Swapping residues in an antibody against acyl carrier protein

The target was acyl carrier protein from Sphingomonadales: MQPEAAKALIADHLAVGLDAVRDDACFASDLGADSLDMIELAMRFEEELDIAIDDNETEACETVRDALDLLTSKIVERKAA

The starting antibody Fv, numbered sequentially along each chain, was: VH: EVQLVESGGGLVQPGGSLRLSCAASGFTFSRYLMHWVRQAPGKGLEWVAYIYPYDGITSYADSVKGRFTISADTSKNTAYLQMNSLRAEDTAVYYCARQDPRRRENIDYWGQGTLVTVSS VL: DIQMTQSPSSLSASVGDRVTITCRASQSSLSPVAWYQQKPGKAPKLLIYSTSKLQSGVPSRFSGSRSGTDFTLTISSLQPEDFATYYCQQYYRRPYTFGQGTKVEIK

Folding the sequences together gives this model.
């Protein structure tokens, strides 16, 4: 998944403008996400990318960049298997 | 084994109040969304509210906002629905149900239901 | 909010018939959908989750599918124990909403 496509999904799910979904944006403080939003986002990415995201990995994502890095690593792991 | 036991239903006059309880066992209570879903006689299922005890997130259907309050006591593994300003249209069987928000099964367990009748 | 509209509201069928129930979502999104069975006087029971996955213990004659915003529950060969009311539910975006139900009756 391209980073811009991932940001569009985040913007859609959180009902924020795409321009707000900067790499350094914090999900909670900048985008207004709560813990269920983060779980739901992880589930949307799991469905879209056919990957698995653990609870600990979801909790570790503070910023958009954290999420993009996580998604990239998951795609690499899936292809290596 | 998973158990959800509702209690607190009964007959109440319009404008009255009731508190429903859902005692849970057999799972890690704080990790599950606890739902209340109601069903009026002969009608379909209507979602009422949920609470995520892990961090206290709640949500309510528009039909009950301002009148109903959902809460949880994690030390007792119990969810509550405080129902105030009851109306005849609130008459229903009230089910509690659990949902692991991280599992794909959605609502996988329902209690037996408790009947609330609002009538003069 | 995402609205779920079920059709038909009721149907009559004979044992052995193929039965199809449709649930339409009000928004074009990638929503997982669950299907529940409810018999009179009983709590609902989960049949299908994640649109097409069978819950443990559910007979293989039940299946779920999606085409765009239309979600379908199919019973390939109706059995006597399948006469019940069926509900769809979206659980992708809060608030999680149910369809209004489809009653399946013996002809």
């Amino acid at each position: 998944m391209q980073p811009e496509a991932a940001k569009a999904l985040i913007a859609d799910h959180l009902a924020v403008g795409l321009d707000a979904v900067r790499d350094d944006a914090c999900f909670a403080s900048d985008l207004g996400a709560d813990s269920l939003d983060m779980i739901e986002l992880a589930m949307r990415f799991e469905e879209e990318l056919d990957i698995a995201i653990d609870d600990n990995e979801t909790e570790a994502c503070e910023t958009v960049r954290d999420a993009l890095d996580l998604l990239t690593s998951k795609i690499v792991e899936r292809k290596a298997a | 084994e998973v158990q959800l036991v509702e209690s607190g239903g009964g007959l109440v006059q319009p404008g009255g109040s009731l508190r429903l309880s859902c005692a849970a066992s057999g799972f890690t209570f704080s990790r599950y969304l606890m739902h209340w879903v109601r069903q009026a006689p002969g009608k379909g299922l209507e979602w009422v509210a949920y609470i995520y005890p892990y961090d206290g997130i709640t949500s309510y259907a528009d039909s009950v906002k301002g009148r109903f309050t959902i809460s949880a006591d994690t030390s007792k593994n119990t969810a509550y629905l405080q129902m105030n300003s009851l109306r005849a249209e609130d008459t229903a069987v009230y089910y509690c149900a659990r949902q692991d928000p991280r599992r794909r099964e959605n609502i996988d367990y329902w209690g037996q239901g408790t009947l609330v009748t609002v009538s003069s | 909010d995402i609205q779920m509209t079920q059709s038909p509201s009721s149907l009559s069928a004979s044992v052995g018939d193929r039965v199809t129930i449709t649930c339409r979502a009000s928004q074009s999104s990638l929503s997982p959908v669950a299907w529940y069975q409810q018999k009179p006087g009983k709590a609902p029971k989960l049949l299908i989750y994640s649109t097409s996955k069978l819950q443990s213990g559910v007979p293989s004659r039940f299946s779920g599918s999606r085409s765009g915003t239309d979600f379908t529950l199919t019973i390939s060969s109706l059995q006597p124990e399948d006469f019940a009311t069926y509900y769809c539910q979206q659980y992708y975006r809060r608030p999680y909403t149910f369809g209004q139900g489809t009653k399946v009756e013996i002809k």

Every structure and outcome here was computed, and none was measured.

Variant 1. The light-chain swaps P32L and R93Y together scored above the starting design. The start could not be placed reliably on the target, but now light-chain Leu32 rested against the target's Met43 and Glu47, and light-chain Tyr93 against its Asp12. Leucine plausibly offered methionine a better hydrophobic partner than proline had, although either swap could have driven the gain. This became the working design.

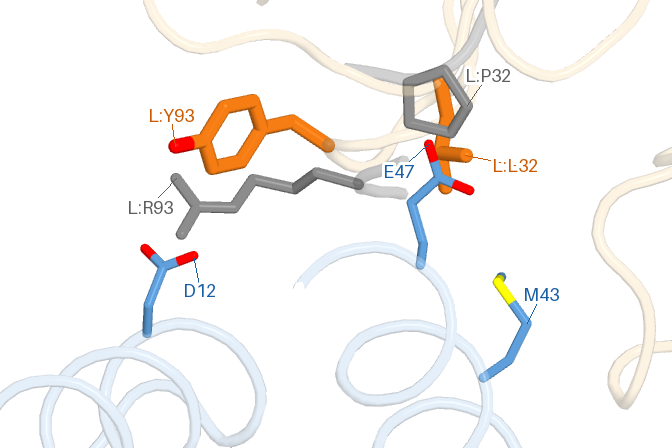
Light-chain R93Y and P32L, old side chains in gray and new in orange, with target Asp12, Met43 and Glu47 in blue and the old binder laid onto the new pose. In every panel, a dashed line is a polar contact in that particular model; the text counts only contacts that most of the models share.

Variant 2. With heavy-chain Y52H and light-chain Y93F, predicted affinity decreased. Heavy-chain Tyr52 had covered the target's Leu36 and Ile39, whereas the smaller, more polar histidine only grazed its Ser35. The light-chain ring, now without a hydroxyl, moved from target Asp12 to His13. Heavy-chain Pro101 and Arg102 also lost contact with target Leu36 and Ile39, respectively, so poorer coverage of that hydrophobic patch was a likely cost. Neither swap was kept.

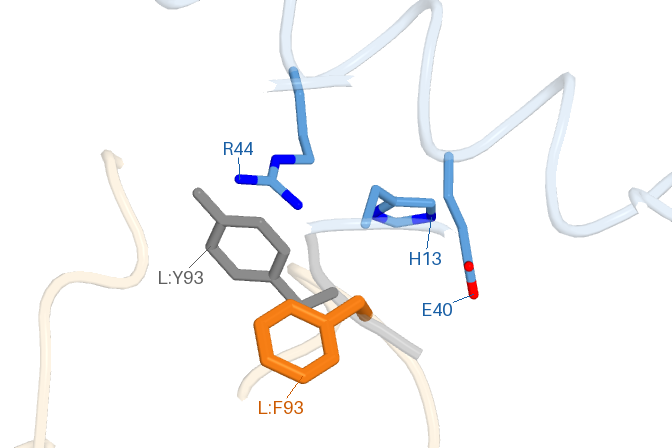
Light-chain Y93F with target His13, Glu40 and Arg44, the old binder overlaid on the new pose.

Variant 3. Heavy-chain Y52D came out far behind in the prediction and was dropped. Where tyrosine had lain across the target's Leu36 and Ile39, there was no longer a dependable pose to inspect. A short, charged aspartate was probably a poor substitute beside those hydrophobic residues, especially on an already acidic protein.

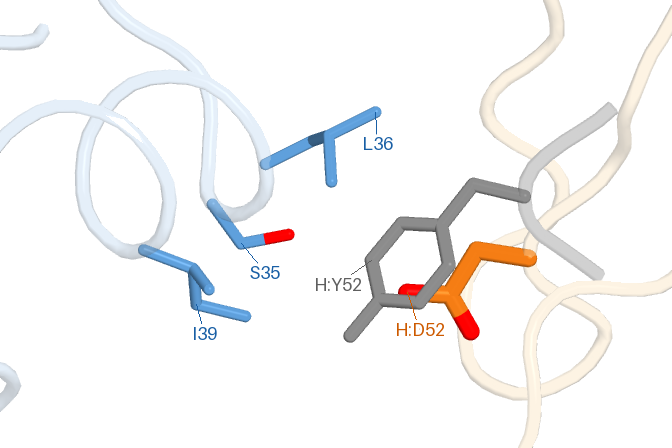
Heavy-chain Y52D with target Ser35, Leu36 and Ile39.

Variant 4. Heavy-chain R102Y with light-chain S50R was inferior by the score. The tyrosine still touched the target's Ile39 and Asp55, but traded arginine's salt bridge with Asp55 for a hydrogen bond to target Glu59. Light-chain Arg50 formed a salt bridge with target Glu47 in place of serine's hydrogen bond, while heavy-chain Arg104 left that glutamate for neighboring Glu46. The new arginine may simply have displaced an existing partner. Both swaps were discarded.

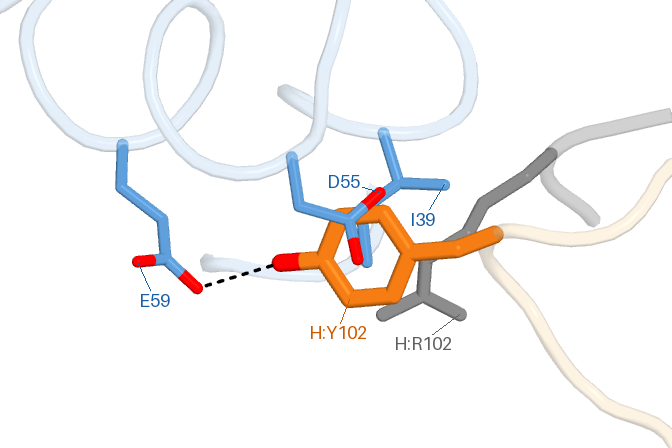
Heavy-chain R102Y with target Ile39, Asp55 and Glu59.

Variant 5. Heavy-chain Y54G increased predicted affinity and entered the working design. Neither tyrosine nor glycine made lasting contact with the target, so the contacts did not explain the gain. Glycine might have let the CDR-H2 loop, which also carried Tyr52, settle more comfortably.

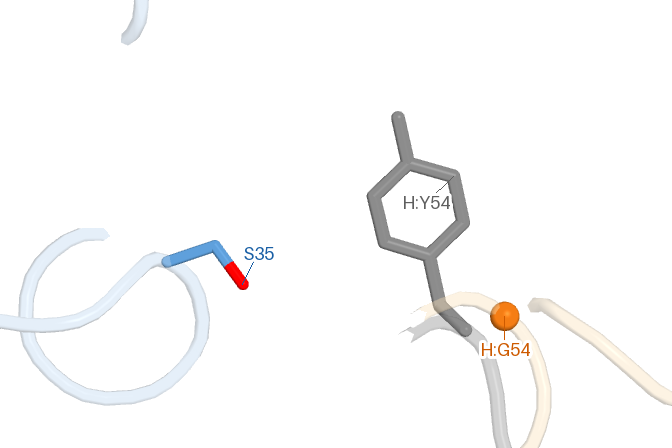
Heavy-chain Y54G with target Ser35.

Variant 6. Combining heavy-chain R102L with light-chain L32P gave what was expected to be a much weaker binder. Leucine preserved the packing against the target's Ile39 and Asp55 but could not form the salt bridge, and proline reached target Met43 but no longer Glu47. The antibody shifted, taking heavy-chain Tyr52 off target Ile39. New polar contacts elsewhere apparently did not compensate, and the working design stood.

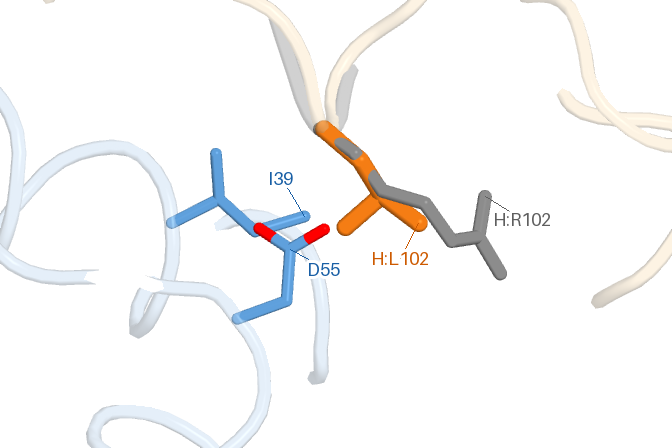
Heavy-chain R102L with target Ile39 and Asp55, the old binder superimposed on the new pose.

Variant 7. Heavy-chain R102K, on its own, scored below the working design and was set aside. Like arginine, lysine lay against the target's Ile39 and Asp55 and formed a salt bridge with the latter, so the contacts offered no clear cause. Positive charge alone seemed insufficient here. Arginine's flat guanidinium group, which can engage both oxygens of a carboxylate, may have fitted better.

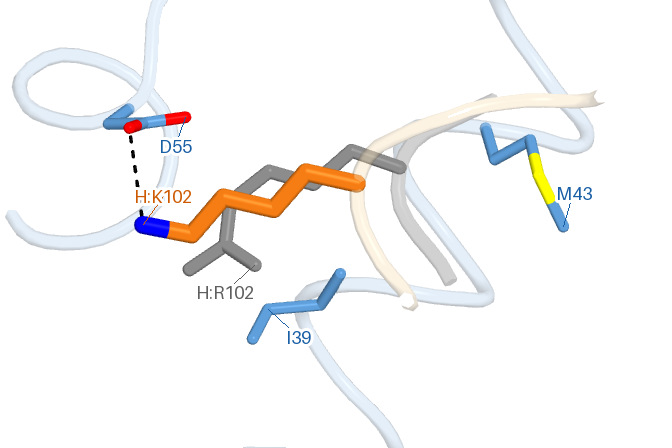
Heavy-chain R102K with target Ile39, Met43 and Asp55.

Variant 8. The heavy-chain pair R104G and E105T came out ahead in the prediction, and both were carried forward. Arg104 had leaned on the target's Met43 and Glu47 and formed a salt bridge with Glu47, while glycine only brushed them. Light-chain Lys53 took over that salt bridge. Heavy-chain position 105 had no consistent target contact before or after, but removing a glutamate could have eased repulsion from the acidic target. The two contributions could not be separated.

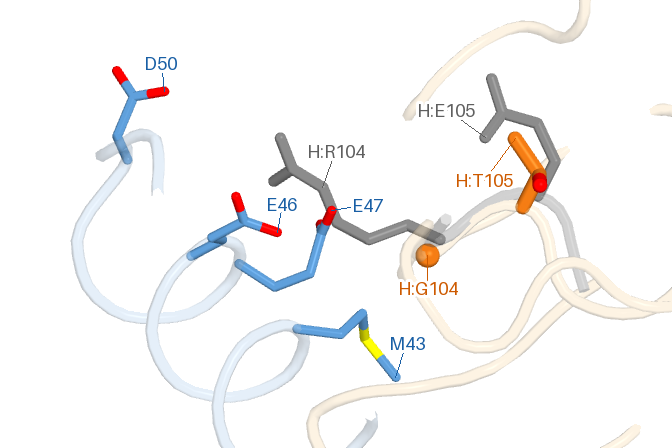
Heavy-chain R104G and E105T with target Met43, Glu46, Glu47 and Asp50.

Variant 9. Two reversions, heavy-chain G104R and light-chain L32P, sharply decreased predicted affinity. Arginine regained its contacts with the target's Met43 and Glu47, while light-chain Lys53 lost its salt bridge. Light-chain Leu32 had sat against target Met43, Arg44 and Glu47, but proline held none of them, and the pose moved. Together with variant 6, this pointed toward the leucine being valuable, though neither variant isolated it. The reversions were not kept.

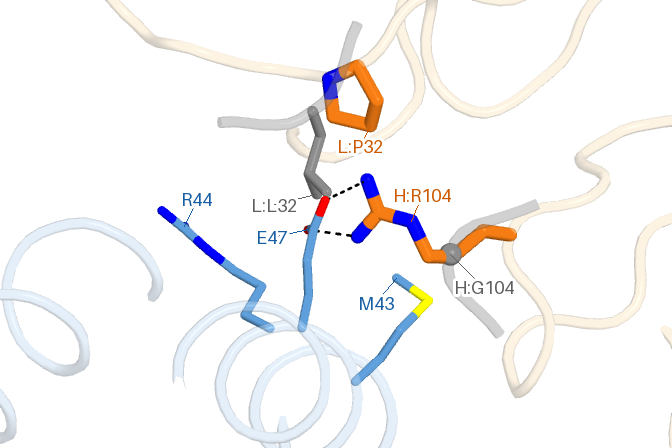
Heavy-chain G104R and light-chain L32P with target Met43, Arg44 and Glu47.

Variant 10. Heavy-chain R102K plus light-chain L32W scored far below the working design and was dropped. Lysine again reproduced arginine's contacts. Tryptophan stayed against the target's Met43 and Arg44 and hydrogen-bonded to its Glu47, but light-chain Ser50 lost its own bond to that glutamate. Heavy-chain Tyr52 also came off target Leu36, and heavy-chain Pro101 off target Ile39. Since lysine alone had cost less in an earlier design, the bulky tryptophan probably added to the loss.

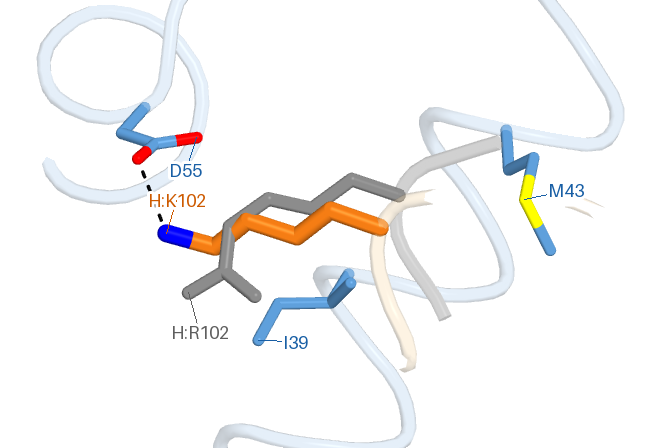
Heavy-chain R102K alongside target Ile39, Met43 and Asp55.

Variant 11. The heavy-chain swaps P101L and R103K were markedly inferior by the score. Pro101 had nestled against the target's Leu36 and Ile39, and Arg103 had only skimmed its Met43. Afterward, no trustworthy pose emerged. Leucine is also hydrophobic, so proline's compact shape or its stiffening of CDR-H3 may have mattered, although the lysine could have contributed. The working design was unchanged.

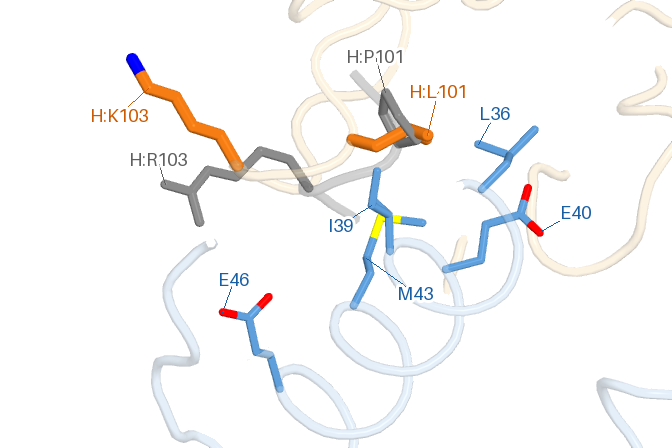
Heavy-chain P101L and R103K with target Leu36, Ile39, Glu40, Met43 and Glu46.

Variant 12. Heavy-chain R102E and R103W came out far behind in the prediction, and neither was retained. The antibody's placement became too uncertain to assign contacts. Glutamate put a negative charge where arginine had paired with the target's Asp55, making repulsion a reasonable suspect. The large tryptophan, replacing an arginine that had scarcely reached target Met43, might also have disturbed the loop.

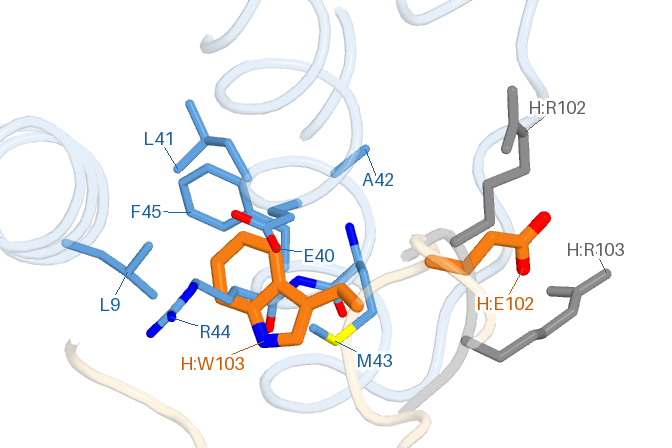
Heavy-chain R103W and R102E laid onto the earlier design's pose, with target residues including Glu40, Met43 and Arg44.

Variant 13. With light-chain S50P and Y93R, the antibody was expected to be a far weaker binder. Ser50 had hydrogen-bonded to the target's Glu47, and Tyr93 had both touched and hydrogen-bonded to its Asp12. The variant had no convincing pose. Proline lacks serine's hydroxyl and restricts the backbone, so it may have distorted CDR-L2, but the arginine's share was unknown. Both swaps were left behind.

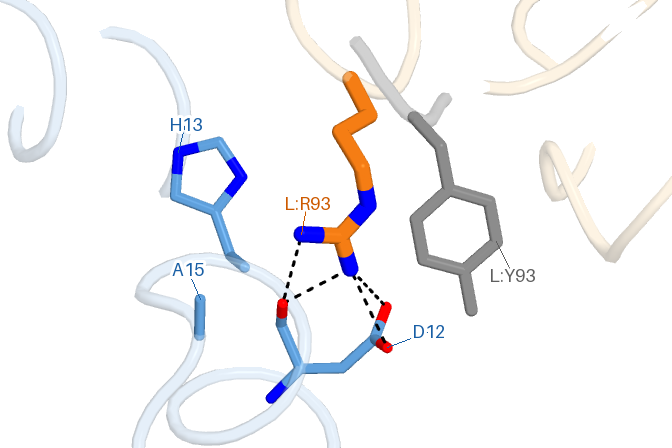
Light-chain Y93R with target Asp12, His13 and Ala15.

Variant 14. Heavy-chain P101W and R102N brought a large decrease in predicted affinity and were discarded. Unlike proline, tryptophan missed the target's Leu36, spreading instead over its Ile39, Met43, Asp55 and Thr58. Asparagine replaced the salt bridge to target Asp55 with a hydrogen bond to that residue's backbone. As the pose shifted, heavy-chain Leu33 and Tyr52 also left Leu36, and light-chain Lys53 parted from target Glu47. The ring's wider reach apparently could not make up for these losses.

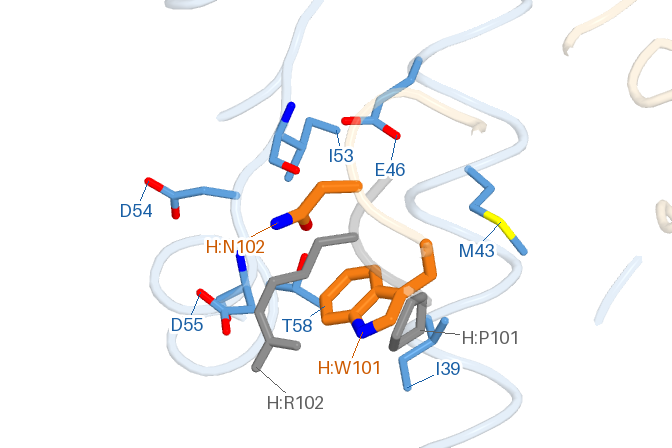
Heavy-chain P101W and R102N with target residues including Ile39, Met43, Asp55 and Thr58, the old binder overlaid on the new pose.

Variant 15. Light-chain P95I was superior by the score and joined the working design. Neither residue held a steady contact with the target, yet the antibody repositioned. Light-chain Leu30 gained packing against target Asp12 and a backbone hydrogen bond to target Arg44, and light-chain Tyr91 bonded to target Glu40. In exchange, light-chain Leu32 and Tyr92 gave up contacts with Arg44, and light-chain Arg94 lost its salt bridge to Glu40. Removing proline probably acted indirectly, by reshaping CDR-L3.

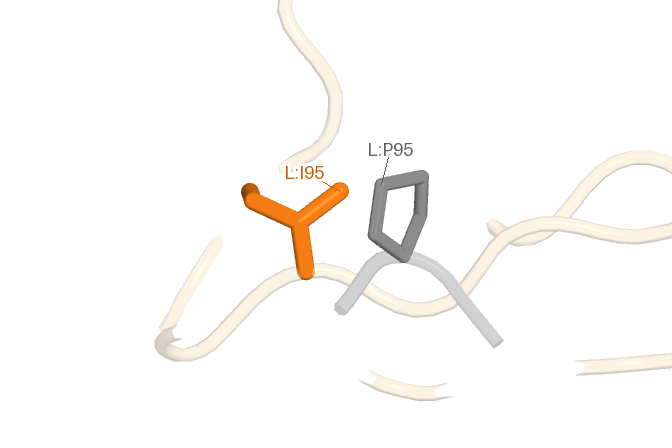
Light-chain P95I, with no target residue near enough to draw.

Variant 16. Light-chain L30I and Y93R scored about level with the working design, which stayed in place. Leu30 had touched the target's Leu9 and Asp12 and bonded to its Arg44, and isoleucine kept none of this. Tyr93, by now lying against target Leu14 and Ala15, gave way to an arginine that still touched Ala15 and engaged target Asp12 through a salt bridge and a hydrogen bond to its backbone. Light-chain Ser29 and Tyr92 also bonded to Asp12, so gains and losses may have cancelled.

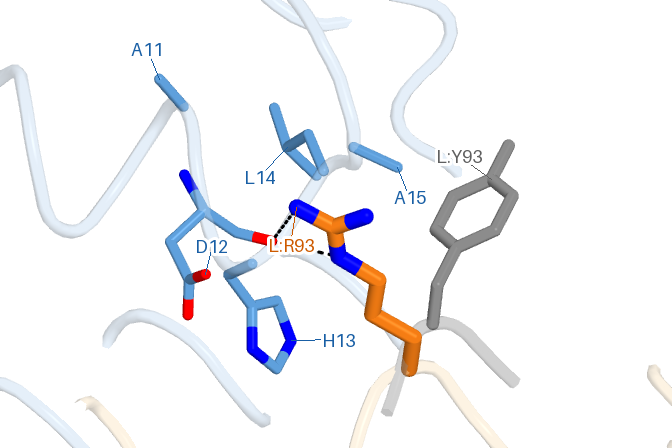
Light-chain Y93R with target Ala11, Asp12, His13, Leu14 and Ala15.

The best design overall was variant 15, which scored far above the start and had a confidently predicted interface. It carried heavy-chain Y54G, R104G and E105T, and light-chain P32L, R93Y and P95I.

Its sequence was: VH: EVQLVESGGGLVQPGGSLRLSCAASGFTFSRYLMHWVRQAPGKGLEWVAYIYPGDGITSYADSVKGRFTISADTSKNTAYLQMNSLRAEDTAVYYCARQDPRRGTNIDYWGQGTLVTVSS VL: DIQMTQSPSSLSASVGDRVTITCRASQSSLSLVAWYQQKPGKAPKLLIYSTSKLQSGVPSRFSGSRSGTDFTLTISSLQPEDFATYYCQQYYYRIYTFGQGTKVEIK

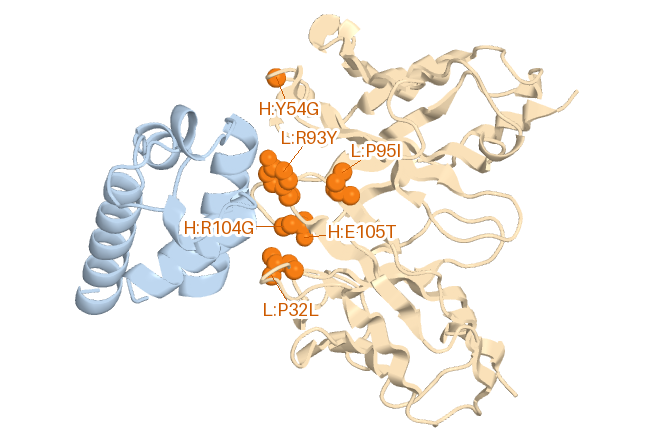
The whole final complex, with the target in pale blue, the binder in pale orange and side chains that differ from the start as orange spheres.

The predictions favored a binder that covered the target's hydrophobic Leu36, Ile39 and Met43. In the final model, heavy-chain Tyr52 and Pro101 lay against Leu36 and Ile39, with heavy-chain Leu33, Tyr50 and Ile57 also gathered around Leu36, while light-chain Leu32 met Met43. The preferred combination was a tyrosine ring at heavy-chain 52, a compact proline at heavy-chain 101 and a medium-sized aliphatic side chain at light-chain 32, though the last two were only changed alongside other swaps.

Around that patch, the predictions favored well-placed partners for the target's acidic residues. Heavy-chain Arg102, where even lysine fell short, joined heavy-chain Arg31 in pairing with target Asp55. Light-chain Lys53 paired with target Glu47, and light-chain Arg94 with target Asp34 and Asp37. Light-chain Tyr91 hydrogen-bonded to target Glu40, while light-chain Leu30, Tyr92 and Tyr93 covered the stretch around target Asp12. Arginine was tolerated at light-chain 93 in one pairing.

By these predictions, the things to avoid were an acid at heavy-chain 52, any of the tested replacements for heavy-chain Arg102, and combinations that put proline at light-chain 32 or 50, or tryptophan at light-chain 32 or heavy-chain 101. Loop positions with no lasting target contact were worth exploring too, since glycine at heavy-chain 54 and isoleucine at light-chain 95 each increased predicted affinity on its own.